A phenylalanine on a loop of the target, an NADPH-dependent FMN reductase-like domain-containing protein from Pseudomonadota, marks the spot where both helices of a 70-residue minibinder come to rest. The rest of the site mixes nonpolar side chains with lysines, aspartates and accessible backbone.

Target sequence: MNNTVAIFSSARANGNTEKLLNSFALNTDIDIIDLSDYSFSEYDYEYKNQDDDFMPLIEKMLSYEKIIFASPVYWYAVTPTMKKFLDRISDLLELPHLLDSGRRLRGKTAYVVCSSASKKVPNSFICAFKDTFEYLGMFYGGFLHANCAEGYQVENYIDDLNGFRVLFK

Starting binder: SALSAGESEDSSEQRLQMIEFLQENLAELREYKKGADKAIAAGDGEAQAEKAQVAQMISNARAALKVLRQ

Here is the predicted structure of the unmutated complex.
Amino acid sequence: MNNTVAIFSSARANGNTEKLLNSFALNTDIDIIDLSDYSFSEYDYEYKNQDDDFMPLIEKMLSYEKIIFASPVYWYAVTPTMKKFLDRISDLLELPHLLDSGRRLRGKTAYVVCSSASKKVPNSFICAFKDTFEYLGMFYGGFLHANCAEGYQVENYIDDLNGFRVLFK
Amino acid sequence: SALSAGESEDSSEQRLQMIEFLQENLAELREYKKGADKAIAAGDGEAQAEKAQVAQMISNARAALKVLRQ
Repeated sequence: MNNTVAIFSSARANGNTEKLLNSFALNTDIDIIDLSDYSFSEYDYEYKNQDDDFMPLIEKMLSYEKIIFASPVYWYAVTPTMKKFLDRISDLLELPHLLDSGRRLRGKTAYVVCSSASKKVPNSFICAFKDTFEYLGMFYGGFLHANCAEGYQVENYIDDLNGFRVLFK
Repeated sequence: SALSAGESEDSSEQRLQMIEFLQENLAELREYKKGADKAIAAGDGEAQAEKAQVAQMISNARAALKVLRQ
């Protein structure tokens, strides 16, 4: 039984984050949820969007003990779809009938997997996730990053992959 | 930070960044564990489970650092 889920978002022009995630997942029991398979709206201050795919998606995610957020780095931030998903988590904090679901985030361990065109991940990208996890009551477990300026090449990340896998034990 | 034979400079820099962030997280987890000890002494039963989880995360981070520093 898998205790870990990856919440994955990608852009059409790039496949490198998916390749990185798949190379990590090869030797691990990880379920992958592709956000593009779900249709949900941005955050709505009047909550008129409660019949969309967000709730089935979040209920599936909440059944796991460990969550990987996998996104390319775009302008120091996640994809628009990942940002939309994160914004919608506010439903679990604001709506009285969803507060118990929101409390299920507490104590989970969250991790970040990302690719960029740079040697290093931007500190602001990681810190935005760490601050988000802290606010939600989740523990930050670590990150894995690949420089994909010339495409993802797994042979350059063997030690990184092995180190990252140890974080899940 | 000497490079080993057969390792690219790019991958070495990324591993050093991962090490740096893990070291920072390890320090934060240790501080959290101190706070959990205090909450347990005050009778918070949820803090006991969180302490066990944080202890495992500390152990995992130390093991990951050993792998990354090879």

All structures and binding outcomes here are computed, and none comes from an experiment. Residues numbered above 100 belong to the target, and those up to 70 to the binder. Each round edits the best design so far, called the reference, and its replacements are dropped unless stated otherwise.

Round 1 is S11T/Q53S/N60L/A64H. In helix 1, S11 grazes N156. In helix 2, Q53 hydrogen-bonds to T109 and the G107 backbone and touches F139, the loop phenylalanine. N60 bonds to the backbone of L167 and K169, and A64 lies against G163, V166 and L167. Judged against the reference, the set confers greatly diminished predicted binding. The variant cannot be placed reliably; lost hydrogen bonds and crowding at position 64 are plausible causes.

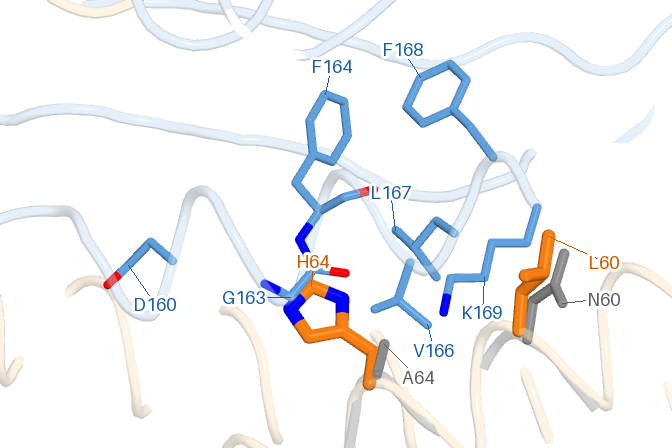
N60L/A64H near target G163, V166, L167 and K169, with the variant laid onto the earlier pose, old side chains gray, new ones orange and target residues blue. In every panel, a dashed line is a polar contact in that particular model; the description keeps to bonds found in a majority of the models.

Round 2 is D10T/F21T/M57Q/N60D. D10 touches K119 and hydrogen-bonds to N147, F21 rests on N123, I126 and F143, M57 covers T109 and F139, and N60 has its backbone bonds. Engineered into the reference, these replacements are predicted to loosen binding. The binder shifts: T10 grazes D160, T21 meets Y140 through G142, Q57 bonds to the G107 backbone, and D60 finds no lasting partner. The salt bridge from R15 to D159 also goes, so several losses may contribute.

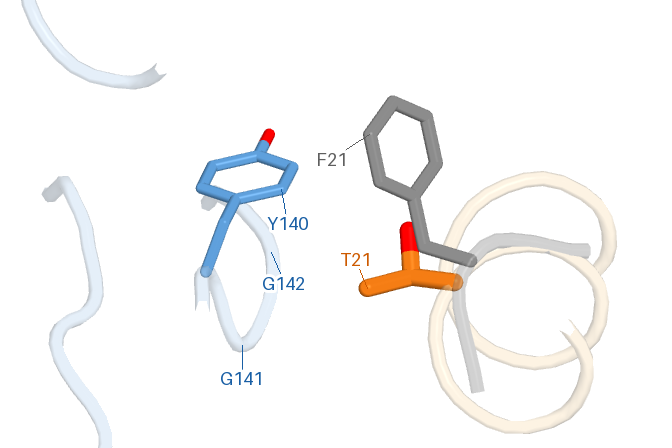
F21T beside target Y140, G141 and G142, with the old binder laid onto the new pose.

Round 3 is S11L/Q17W/N25Y/Q53I. S11 and Q53 sit as before. In helix 1, Q17 touches K120 and F143 and bonds to the V121 backbone, while N25 lies on Y140 and bonds to its backbone. If these replacements were made, binding would probably be severely compromised. No dependable pose emerges, perhaps because bulky or nonpolar groups displace amides that bond to the target's main chain.

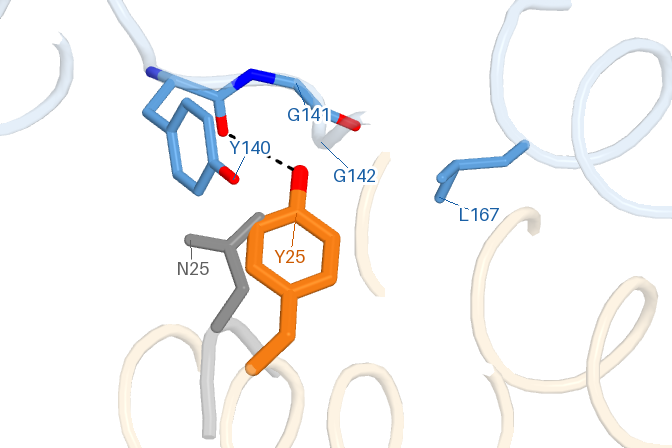
N25Y with target Y140, G141, G142 and L167.

Round 4 is F21D, replacing the helix 1 ring that rests on N123, I126 and F143. When it is introduced, predicted binding improves greatly, and the variant becomes the reference. D21 forms a salt bridge with K130, hydrogen-bonds to Y140 and touches Y140 and F143, while binder E28 gives up its own bridge to K130. A short carboxylate likely suits this spot because it satisfies polar partners that a phenyl ring cannot.

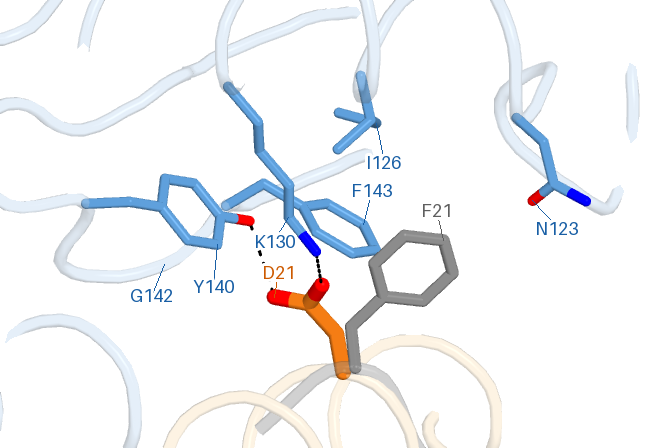
F21D among target N123, I126, K130, Y140 and F143.

Round 5 is A64S, at the helix 2 methyl lying against G163, V166 and L167. Compared with the reference, it confers diminished binding in the model. S64 bonds to the V166 backbone, but the binder shifts, Q17 loses K120 and V121, and Q14 leaves Y157. The new hydrogen bond apparently fails to repay the loss of a close nonpolar fit and of contacts along helix 1.

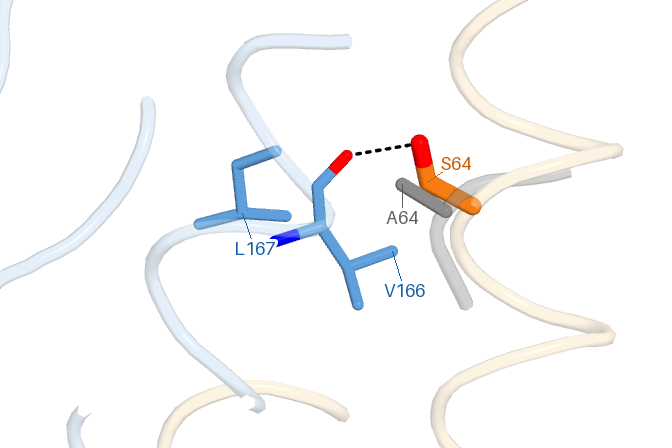
A64S beside target V166 and L167, with the old binder laid onto the new pose.

Round 6 is R15W. This helix 1 arginine lies against D159 and D160 and forms a salt bridge with the former. Built into the reference, the replacement is expected to loosen binding. W15 touches D159 and hydrogen-bonds to D160, but the bridge is gone and binder L68 parts from G163. This acidic patch seems to prefer a positive charge to a neutral ring.

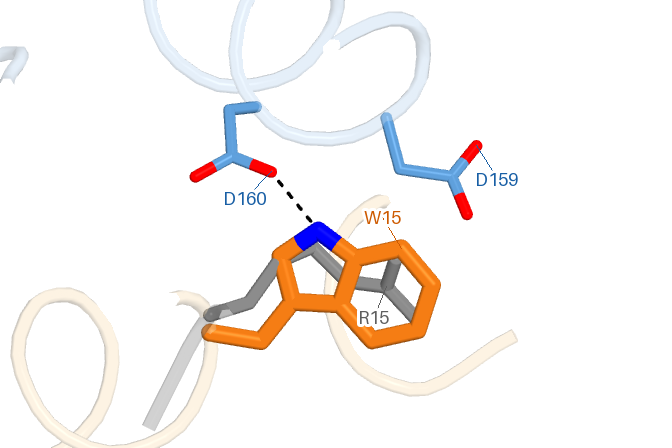
R15W with target D159 and D160.

Round 7 is A49S, at a helix 2 position with no lasting target contact. If it were made, binding would probably be untouched. S49 also stays clear of the target, which likely explains why the same chemical change matters at position 64 and passes unnoticed here.

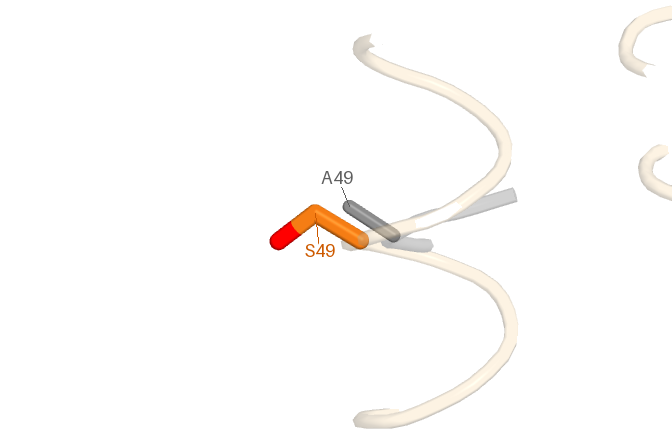
A49S, with no target residue near enough to draw.

Round 8 is Q17M/M57F/N60S/L68K. Q17 and N60 bond to the target backbone, M57 covers T109 and F139, and L68, late in helix 2, touches G163. When the set enters the reference, predicted binding declines steeply. The model settles on no trustworthy arrangement. Methionine cannot reproduce the Q17 hydrogen bond and serine may fall short of the N60 partners, but neither is tested alone.

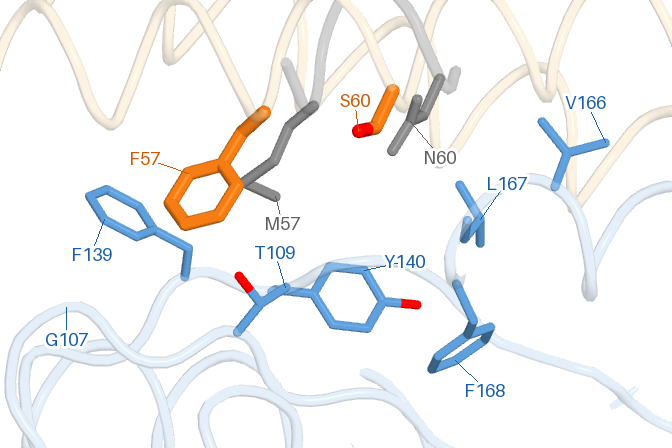
M57F/N60S near target T109, F139, V166 and L167.

Round 9 is E13D/Q17I/M18R/M57I. In helix 1, E13 touches K119 and M18 rests on F164, while Q17 and M57 sit as before. Judged against the reference, the set confers weaker computed binding. D13 loses K119, and both isoleucines keep the old packing, though I17 lacks the V121 bond. R18 touches F143 and F164 and bonds to the backbone of F143 and D160. Elsewhere Q14 leaves Y157 and A64 leaves G163. The missing bond, or a charge placed among aromatic rings, may outweigh the gains.

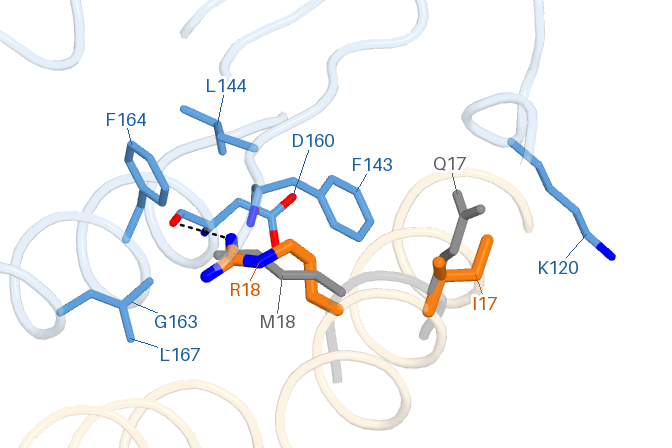
M18R/Q17I among target K120, F143, D160 and F164.

Round 10 is N25I, at the amide that lies on Y140 and bonds to its backbone. Engineered into the reference, it is predicted to preserve binding. I25 rests against Y140 and G141, and binder E24 gains a salt bridge with K130. These contacts may offset the lost hydrogen bond.

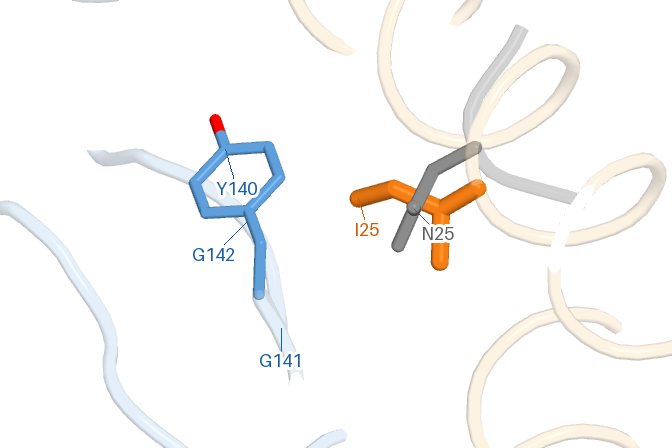
N25I beside target Y140, G141 and G142.

Round 11 is E46R, reversing a helix 2 charge that has no regular target partner. Were it made, binding would probably stay about the same. R46 reaches target R106, where any benefit of contact may be cancelled by repulsion between like charges.

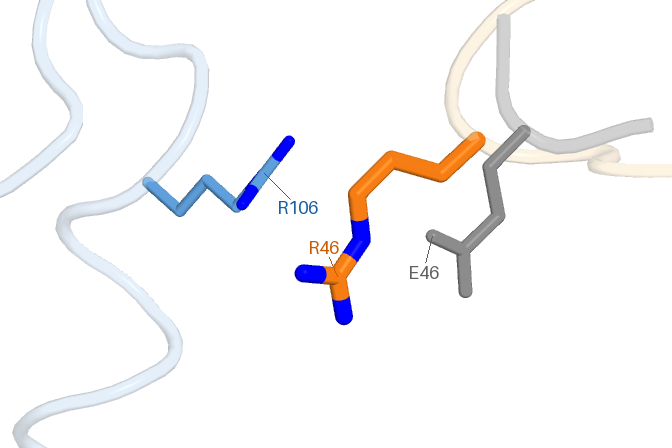
E46R with target R106.

Round 12 is M18R/N25H/N60Q/A63I. M18 rests on F164, N25 and N60 bond to the target backbone, and A63 in helix 2 brushes V166. When these are introduced, modelled binding declines sharply. With no reliable pose, there are no new contacts to explain the result or to single out one replacement.

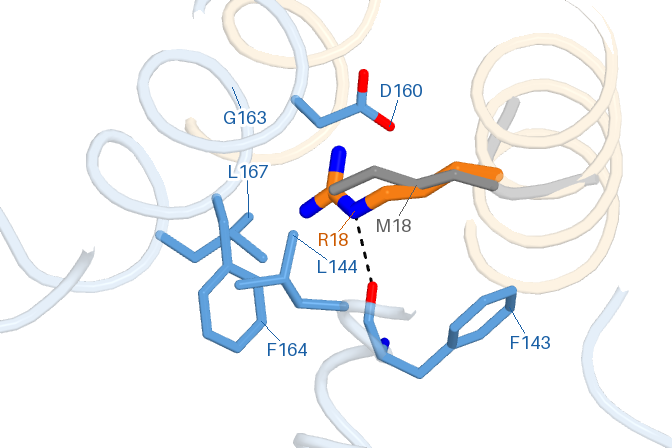
M18R near target F143, D160, F164 and L167.

Round 13 is A5K/E13V/Q14N/A36L. E13 touches K119, and Q14 lies on Y157 and bonds to the N156 backbone. A5, in a loop, and A36, in helix 1, have no lasting target contact. Set against the reference, the combination confers improved predicted binding and becomes the new reference. V13 touches both K119 and K120. N14 keeps Y157 and hydrogen-bonds to D160 and to the side chain and backbone of H145, while K5 and L36 stay off the target. The shorter amide's bonding network is a plausible source of the gain, but the four effects cannot be separated.

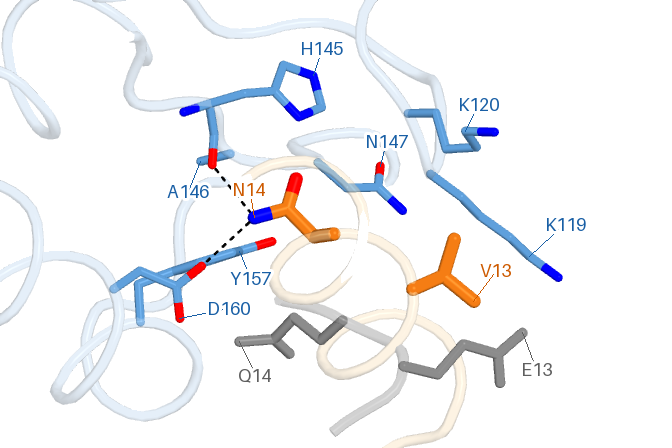
Q14N/E13V among target K119, K120, H145, Y157 and D160.

Round 14 is S11V, at the helix 1 serine that grazes N156. Placed in the reference, it is expected to preserve binding. V11 makes fuller contact with N156 while N14 loses Y157, possibly an even trade.

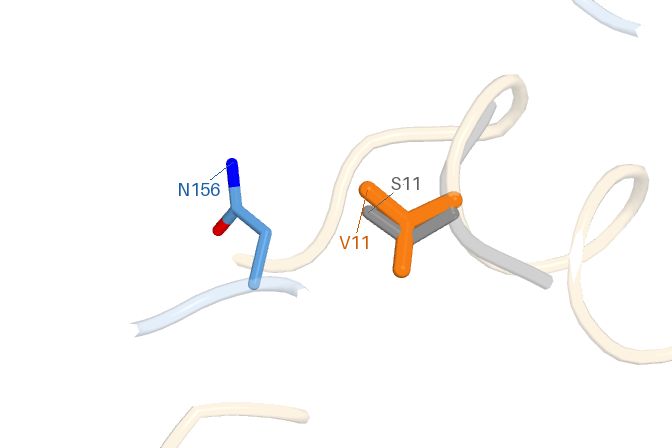
S11V beside target N156.

Round 15 is S11Q, putting a longer polar side chain at the same light contact with N156. If it were made, binding would probably be unaffected. Q11 lies against N156 and hydrogen-bonds to it, and N14 again loses Y157. Extra contact here, polar or nonpolar, seems to bring no net benefit.

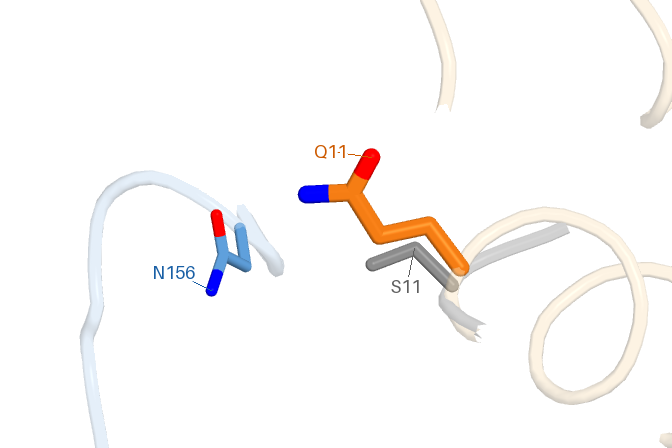
S11Q beside target N156.

Round 16 is N14W/Q17Y/D21Y/N25F, all along one face of helix 1. N14 bonds to H145 and D160, Q17 to V121, D21 to K130 and Y140, and N25 to Y140. When the set is introduced, predicted binding declines drastically. The variant finds no convincing placement, plausibly because large rings both dismantle the polar network and hold the helix away from the target.

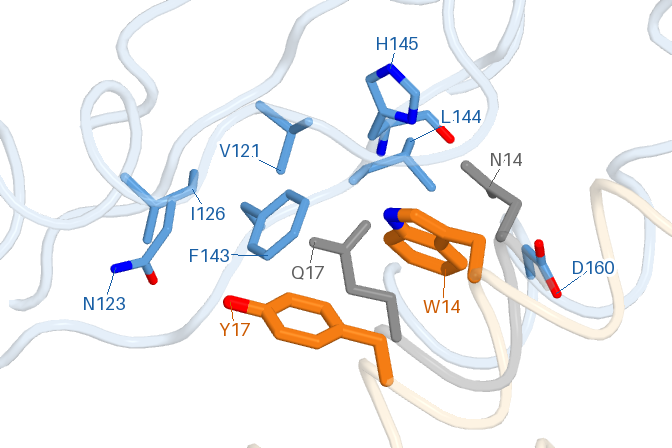
N14W/Q17Y near target V121, F143, H145 and D160.

Round 17 is A61T, at a helix 2 alanine that only skims L167. Judged against the reference, it confers no appreciable change in predicted binding. T61 skims L167 in the same way, suggesting room for a slightly larger side chain but little to gain from it.

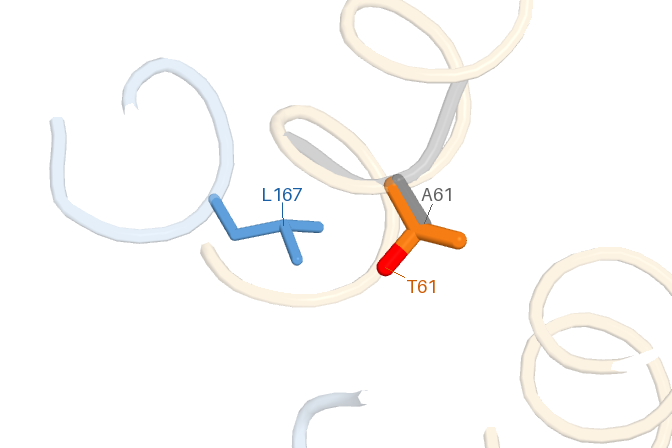
A61T beside target L167.

The best design overall is that of round 13, which carries A5K/E13V/Q14N/F21D/A36L. It is predicted to bind far better than the starting binder, and its interface is modelled with confidence.

Final binder: SALSKGESEDSSVNRLQMIEDLQENLAELREYKKGLDKAIAAGDGEAQAEKAQVAQMISNARAALKVLRQ

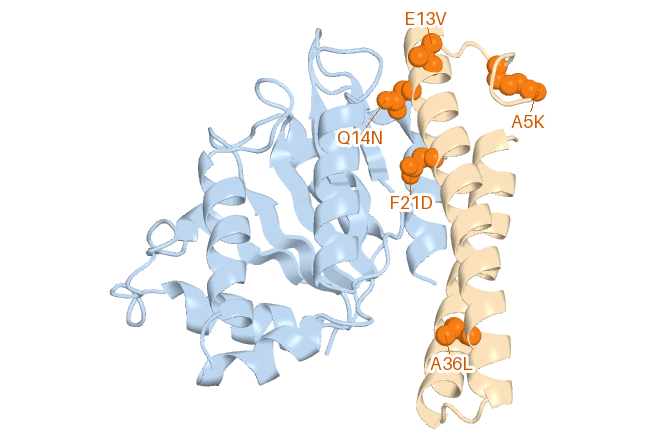
The whole final complex, with the target pale blue, the binder pale orange and side chains that differ from the start as orange spheres.

For this target, the predictions favor a largely polar face on helix 1. The clearest preference is for aspartate at binder position 21, facing K130 and Y140. Arginine at 15 is favored opposite D159, and glutamine at 17 reaches the V121 backbone. Asparagine at 14, by H145 and D160, and valine at 13, by K119 and K120, have support only as part of a group. M18 and L22 supply nonpolar contact with F164 and L167, while position 25 accepts asparagine or isoleucine.

On helix 2, the predictions favor alanine at 64, close against the target helix. The favored design also has amides at 53 and 60 bonding to target backbone, and gathers V54 and M57 around F139 together with Y32 from helix 1. Every set that alters position 17, 18, 53, 57 or 60 is predicted to bind worse, although none of these is changed alone. Positions 11, 46, 49 and 61 tolerate the single replacements tried without benefiting. The predictions argue against serine at 64, trading the charge at 15 for tryptophan, removing several backbone-bonding amides at once, and covering the polar face of helix 1 with aromatic rings.